# Design review: a nanobody against a bacterial DUF5615 domain-containing protein

Target, a DUF5615 domain-containing protein: MRLLIDAQLSGRRIARPLLLDGHDVLALSDRPDLDGLADPGVLALAVAEDRILVTRNSRDFSPLLREWAEAGRAHAGCVLIWTFRGSDYGPIIEGLRRLLAERPEQSAWRDLTIAL

Starting nanobody, numbered sequentially along the chain: QLQLVESGGGLVQPGGSLRLSCEASGFLVSDALTGWYRQAPGKQRELVAYILADGMTVYADSVKGRFTISRDNAKNTVYLQMNSLRPEDTAIYYCAKFGGGRYRSGSIYWGKGTPVTVSS

Structure prediction before any mutation:
């Protein structure tokens, strides 16, 4: 599965285990050349790269996703992490593994937003 | 082949204006996330402005209100209008296209750059 991990999530702690699972993971925490992207740009990058966006920033991304839906703009899928702190990497990893195993087709994530 | 060709850079006094152009080939600017980076001497490249496929624009705080990104889809060209230029805007300006590489994760495709110098 192709994933984009938001900068607020650790690339070493979150993205690396998913890479070892065989997923194609772009971790923004490892890409300082992308630090200038605000939330609309991060979402647009996820679409351009055909990646499921994974973020803890549900406060900012939820209204943005609503705006995109109302405008008829498609996205490649989103996981909003509500219940875990950034340091809760074990539960986050296991939750992501479960969600990805439940929907192993990349295209099944189009316009889908799931809370974790 | 994907290409980005910048033009319009030069020498200008503080308070002056320049318009940069980026002619794209190999993709449609109307379908892409494109933008402008700049790199000052001894600094890392920084994202200055970008435009989403739907036309939404976003700016770095340092240029907000002074710079305007736009595009002409018929000419497949992205522009950066730079007004009220300051000496700290001195840099090489690069056009960039984000993503869309079939086999490359997180790719940024760069133009050659166009130098801008702001000095009295």
């Amino acid at each position: 599965m192709r994933l984009l991990i938001d900068a607020q999530l650790s690339g070493r702690r979150i993205a690396r285990p998913l890479l070892l699972d065989g997923h194609d993971v772009l971790a923004l925490s490892d890409r300082p050349d992308l630090d200038g992207l605000a939330d609309p740009g991060v979402l647009a990058l996820a679409v351009a790269e055909d990646r499921i966006l994974v973020t803890r920033n549900s406060r900012d991304f939820s209204p943005l996703l609503r705006e995109w839906a109302e405008a008829g703009r498609a996205h490649a899928g989103c996981v909003l992490i509500w219940t875990f702190r950034g340091s809760d990497y074990g539960p986050i990893i296991e939750g992501l593994r479960r969600l990805l195993a439940e929907r192993p087709e990349q295209s099944a994530w189009r316009d889908l937003t799931i809370a974790l | 082949q994907l290409q980005l060709v910048e033009s319009g850079g030069g020498l200008v006094q503080p308070g002056g204006s320049l318009r940069l152009s980026c002619e794209a080939s190999g993709f449609l600017v109307s379908d892409a996330l494109t933008g402008w980076y700049r790199q000052a001497p001894g600094k890392q490249r920084e994202l200055v402005a970008y435009i989403l496929a739907d036309g939404m624009t976003v700016y770095a705080d340092s240029v907000k209100g002074r710079f305007t990104i736009s595009r002409d889809n018929a000419k497949n060209t992205v522009y950066l209008q730079m007004n009220s230029l300051r000496p700290e805007d001195t840099a090489i300006y690069y056009c960039a296209k984000f993503g869309g590489g079939r086999y490359r994760s997180g790719s940024i495709y760069w133009g050659k750059g166009t130098p801008v110098t702001v000095s009295s």

All structures and binding changes described here are computed predictions, not experimental observations.

## 1. G99D and S105G

The predicted consequence of G99D with S105G for complex formation is a large loss. In the starting binder's CDR3, G99 grazes target A48 and E49, while S105 hydrogen-bonds to target D24 and R51. The variant cannot be placed reliably on the target. An aspartate near target E49 may be repelled, but neither substitution is isolated.

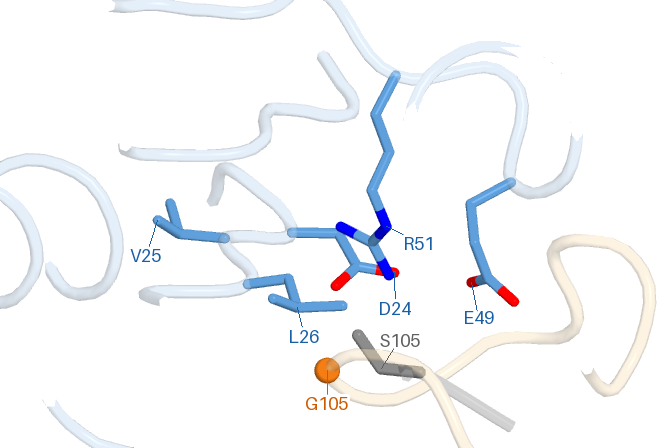
S105G beside target D24, E49 and R51, with the old side chain gray, the new one orange and target residues blue. Dashes in these pictures mark polar contacts in a single prediction; the description keeps to bonds found in a majority of the models.

## 2. F98Y and I108H

If F98Y and I108H are made, the nanobody is predicted to bind far worse. In the incumbent, both CDR3 residues rest against target L34, and I108 also meets target D33. No dependable binding mode remains, which suggests that the patch around this leucine disfavors added polar groups.

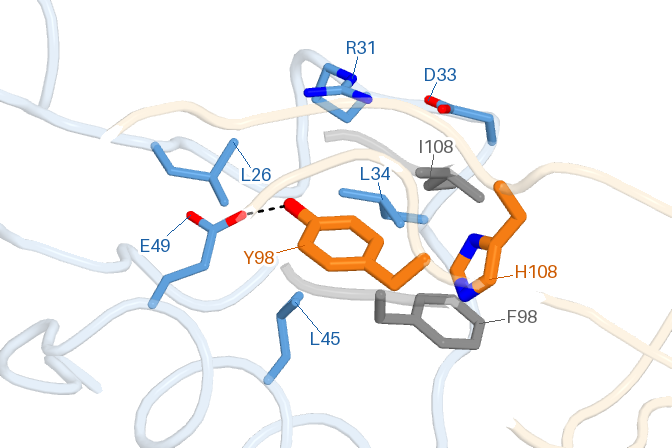
F98Y and I108H near target D33, L34 and L45.

## 3. S105R and G106N

By the model's reckoning, the S105R, G106N variant is a much weaker binder than the incumbent. It removes the serine hydroxyl that bonds to target D24 and R51 and replaces a glycine whose backbone bonds to target R31 and E49. Its position on the target is uncertain. Larger side chains may keep this stretch of CDR3 from lying close.

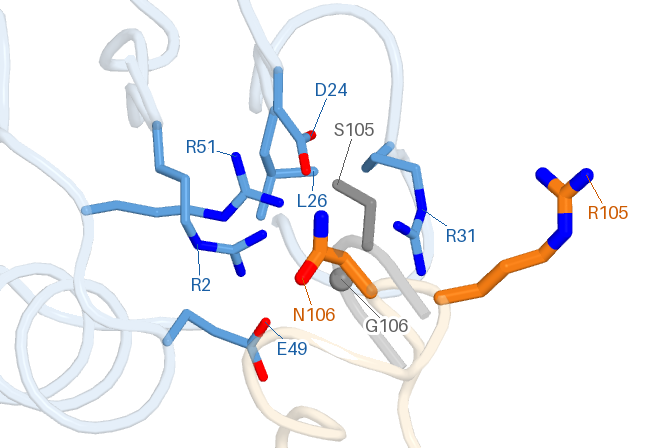
S105R and G106N near target D24, R31, E49 and R51.

## 4. D54Y

For D54Y, the computed effect on complex formation is a gain. In CDR2, D54 forms a salt bridge with target R73. Tyrosine gives up the charge pair but still lies against that arginine and also reaches target W68. Broader aromatic packing appears to be worth more here than the salt bridge. This variant becomes the incumbent.

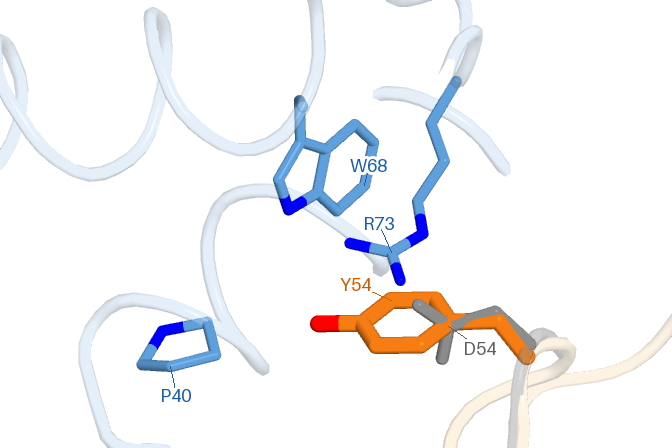
D54Y beside target P40, W68 and R73.

## 5. Y50N and Y54D

With Y50N and Y54D, the nanobody is expected to bind far worse than the incumbent. Y50 in CDR2 covers target L37 and G41 and hydrogen-bonds to the backbone of target A38. Asparagine is probably too short to do the same, and Y54D removes the ring that meets target W68. The model finds no convincing complex.

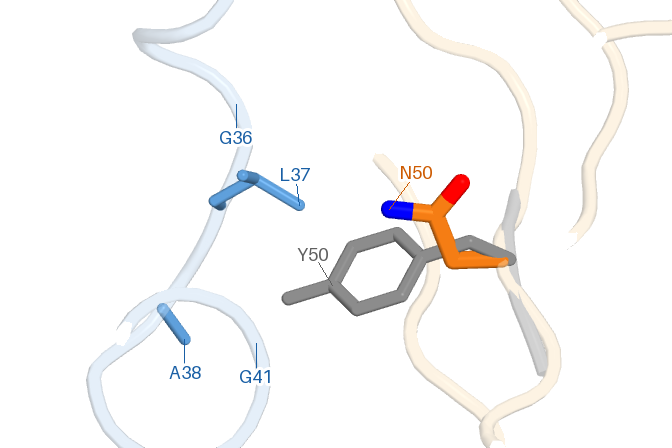
Y50N near target L37, A38 and G41, with the variant laid onto the earlier design's pose.

## 6. Y54D and I108W

The model rates the Y54D, I108W variant a much weaker binder than the incumbent. Binder Y54 sits against target W68 and R73, and binder I108 against target L34, but the replacements have no trustworthy placement. Tryptophan may be too bulky at 108, although its effect cannot be separated from the reversion at 54.

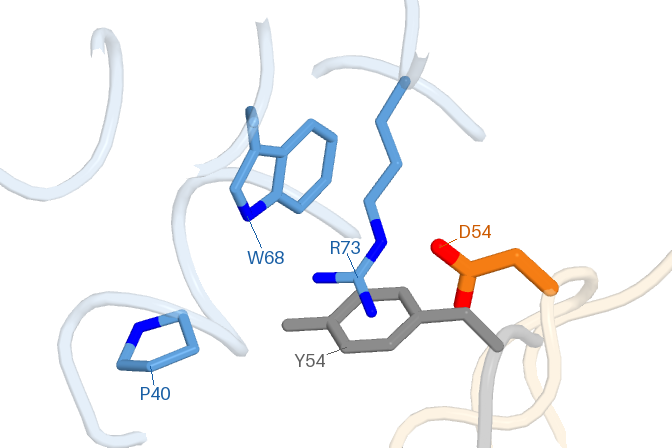
Y54D beside target P40, W68 and R73.

## 7. D31T and V58G

D31T with V58G brings a predicted gain in complex formation. Neither binder position, 31 in CDR1 or 58 in CDR2, holds a steady target contact before or after, and binder Y50 loses its packing against target G41. The contacts do not explain the gain. Both substitutions are carried forward.

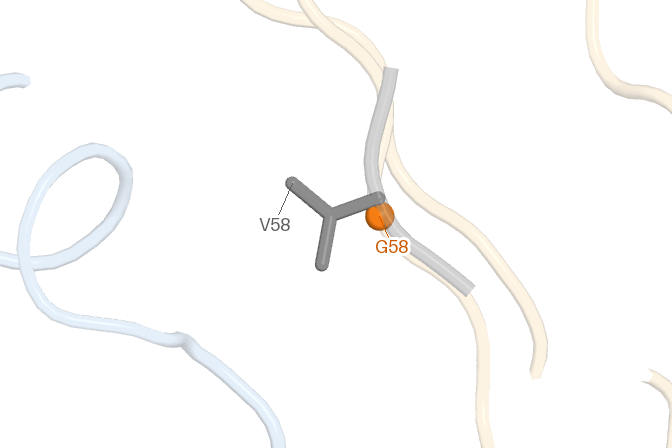
V58G, with no target residue close enough to be drawn.

## 8. L33I and M56W

If L33I and M56W are made, the nanobody is predicted to bind better. In CDR1, I33 keeps the leucine's contacts with target A44 and L45, and in CDR2, W56 takes over the contact with target P40. Elsewhere, binder L52 gains packing against target G41, binder I108 regains it against target D33, and binder R104 adds a backbone hydrogen bond to target R2.

The reshaped hydrophobic side chains may seat the binder more snugly on this helix, though neither can be credited alone. Both join the incumbent.

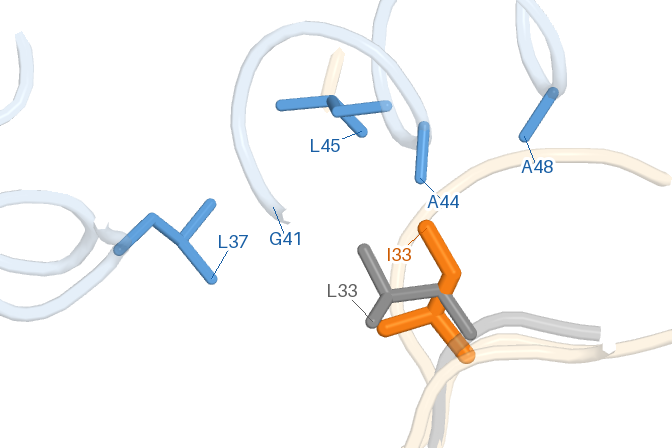
L33I beside target G41, A44, L45 and A48.

## 9. Y54D and G106S

By the model's reckoning, the Y54D, G106S variant binds much more weakly than the incumbent. Binder D54 recovers the salt bridge to target R73 but loses target W68. Binder S106 only brushes target R31, without the glycine's backbone hydrogen bonds to target R31 and E49, and binder R104 loses its bond to target R2. A side chain at 106 plausibly displaces the loop, adding to the cost at 54.

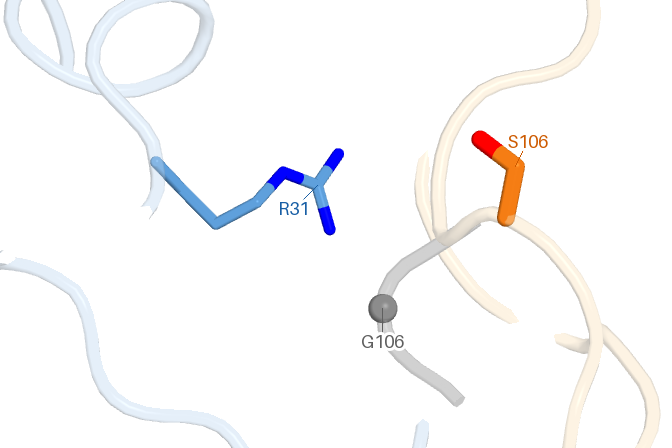
G106S near target R31, with the old binder laid onto the new pose.

## 10. Y54W and R104N

The modelled consequence of Y54W with R104N is a loss in binding. Binder W54 keeps target W68 and R73 and adds target A44. In CDR3, N104 merely skims target E49, giving up the arginine's salt bridge to target D50 and backbone hydrogen bonds to target R2 and R51.

Binder S105 gains a hydrogen bond to target R51, and a positive charge near target R2 is removed, yet these do not compensate. The contacts point to R104N as the likelier cause, without clearing tryptophan at 54.

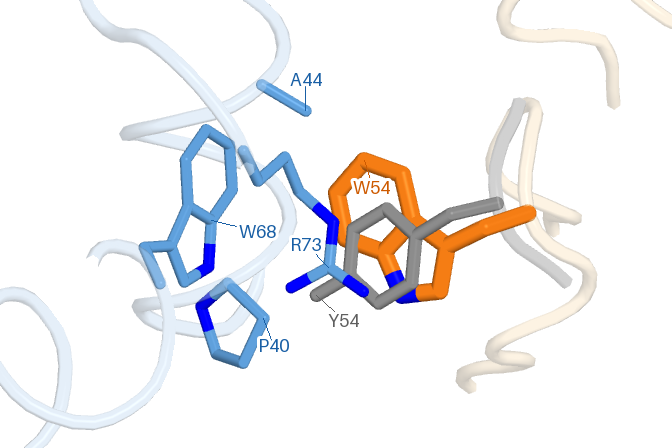
Y54W beside target P40, A44, W68 and R73.

## 11. I33F and Y54D

With I33F and Y54D, binding is expected to be far worse. Binder F33 reaches target L37 and G41 as well as A44 and L45, while binder D54 again trades target W68 for the salt bridge. Binder R104 loses its bond to target R2, and binder I108 its packing against target D33. The phenyl ring may wedge the surfaces apart, but the reversion confounds that reading.

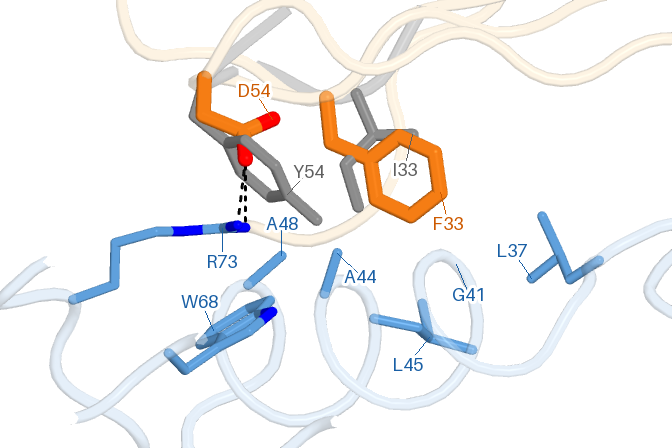
I33F and Y54D among target L37, G41, A44, L45, W68 and R73.

## 12. Y54S

The model judges the Y54S variant a weaker binder than the incumbent. Serine loses target W68 and scarcely reaches target R73, while binder R104's charge no longer lies close to target R2. Since a small neutral residue also falls short, tyrosine's advantage probably comes from its ring and not simply from removing the aspartate's charge.

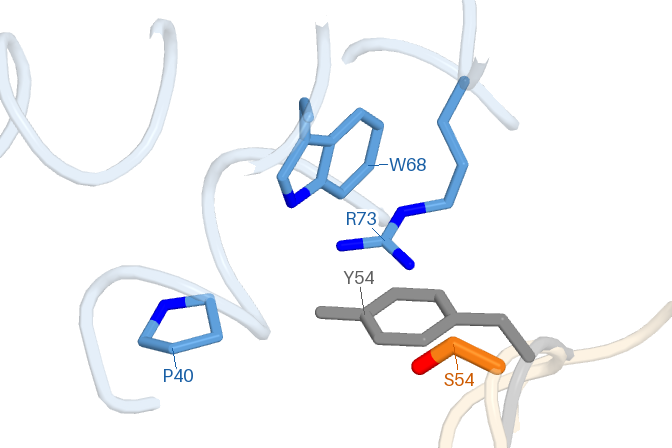
Y54S beside target P40, W68 and R73.

## 13. S105Y

S105Y makes essentially no predicted difference to complex formation. In this incumbent, S105 has only glancing contact with target L26, R31, E49 and R51, and tyrosine is just as loosely engaged with the last three. The position seems to have room for a ring without rewarding it. Serine stays.

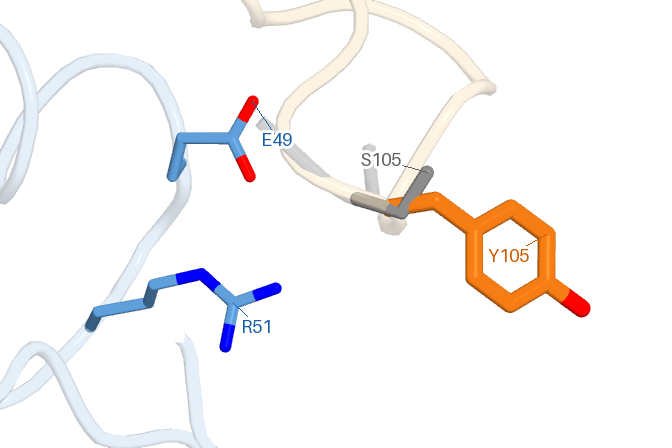
S105Y near target E49 and R51.

## 14. I33L and Y54D

If I33L and Y54D are made, the nanobody is predicted to bind far worse. Leucine meets target A44 and L45 as isoleucine does, but binder L52 slips off target G41. Binder D54 pairs with target R73 and lacks the W68 contact. The size of the loss hints that isoleucine's shape matters too, though this pair cannot establish it.

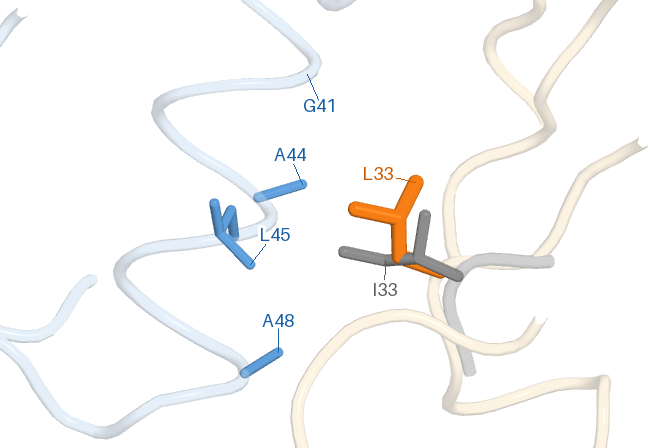
I33L beside target G41, A44, L45 and A48.

## 15. W56G and G106Q

In the model, the W56G, G106Q variant is a much weaker binder than the incumbent. Glycine at 56 gives up the packing against target P40. Glutamine at 106 loses the backbone hydrogen bonds to target R31 and E49, keeping only a faint touch on the arginine. Lost hydrophobic cover and a displaced CDR3 could both contribute.

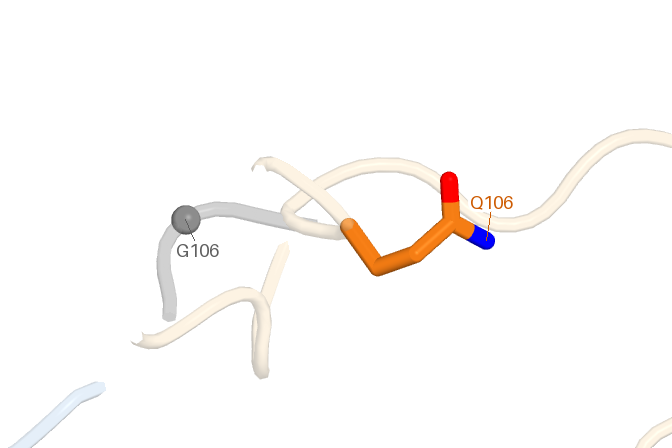
G106Q, with the old binder laid onto the new pose and no target residue close enough to be drawn.

## 16. T34V and S107D

For T34V with S107D, the computed effect on complex formation is a gain. Binder position 34, in CDR1, makes no steady target contact in either form. In CDR3, S107 lightly touches target R31 and E49, whereas D107 touches only the arginine.

Nearby, binder F98 gains packing against target L37, and target E49 acquires a backbone hydrogen bond from binder G100 and packing from binder R104. Attraction to target R31 or altered packing within the binder may settle the loop. Both substitutions are carried forward.

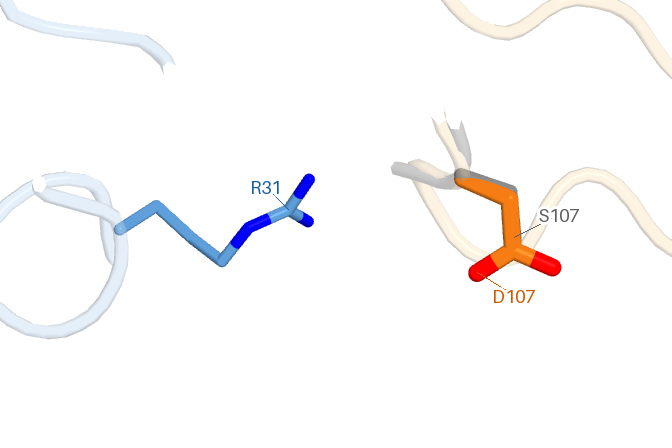
S107D near target R31.

## 17. F98W and S105T

With F98W and S105T, the nanobody is expected to bind worse. Tryptophan meets the same target residues as phenylalanine, L34 and L37. Binder S105 now makes a backbone hydrogen bond to target E49, which threonine exchanges for marginal contact with target E49 and R51. Either the extra bulk or the lost bond may be responsible. The incumbent stands.

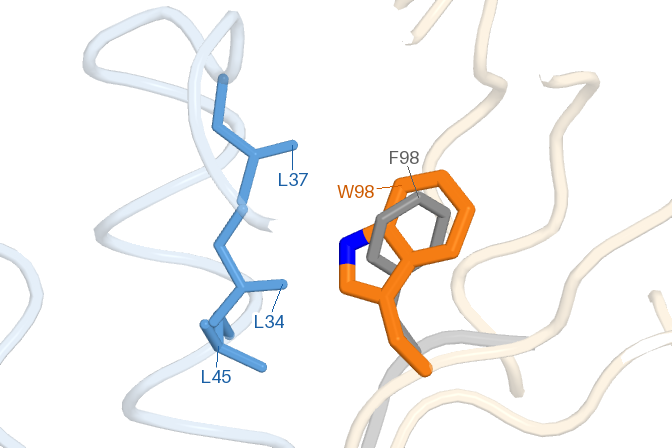
F98W beside target L34, L37 and L45.

## The resulting design

The best design is variant 16: QLQLVESGGGLVQPGGSLRLSCEASGFLVSTAIVGWYRQAPGKQRELVAYILAYGWTGYADSVKGRFTISRDNAKNTVYLQMNSLRPEDTAIYYCAKFGGGRYRSGDIYWGKGTPVTVSS

It carries D31T, L33I, T34V, D54Y, M56W, V58G and S107D. It is predicted to bind far better than the start, and its interface is modelled with confidence. Of these substitutions, only D54Y is tested alone.

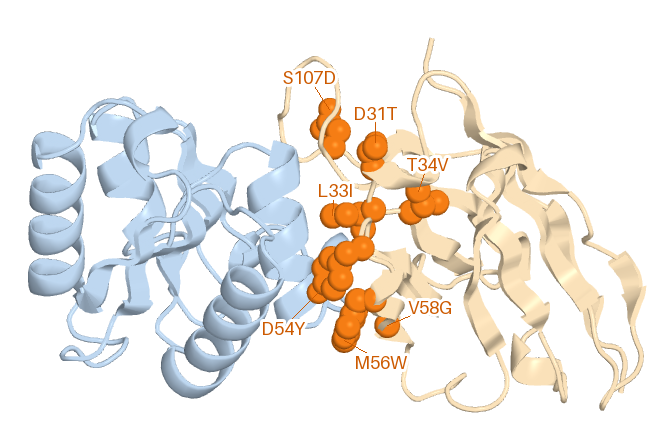
The whole final complex, with the target pale blue, the binder pale orange and side chains that differ from the start as orange spheres.

## What this target wants from a binder

The predictions favor hydrophobic cover over the target surface from L34 to L45. Binder I33, L52 and W56 meet the helix bearing target P40, G41, A44 and L45. Binder L47, Y50, F98 and I108 between them cover target L34 and L37, while binder Y37 and Y50 hydrogen-bond to the target backbone at D33 and A38, respectively. The clearest single preference is tyrosine at binder 54, against target W68 and R73, where it outperforms aspartate and serine.

At the charged patch of target R2, R31, E49, D50 and R51, the predictions favor a closely fitting CDR3 that makes backbone hydrogen bonds through G100, R104, S105 and G106. They support keeping glycine at 106 and arginine at 104, which pairs with target D50. Aspartate suits 107, at least alongside binder V34, and 105 tolerates tyrosine in the one background tested.

The predictions argue against small polar residues at binder 54. On weaker evidence from paired substitutions, they also discourage side chains at 106, aspartate at 99, shrinking 50 or 56, added polarity at 98 or 108, and extra bulk at 33, 98 or 108.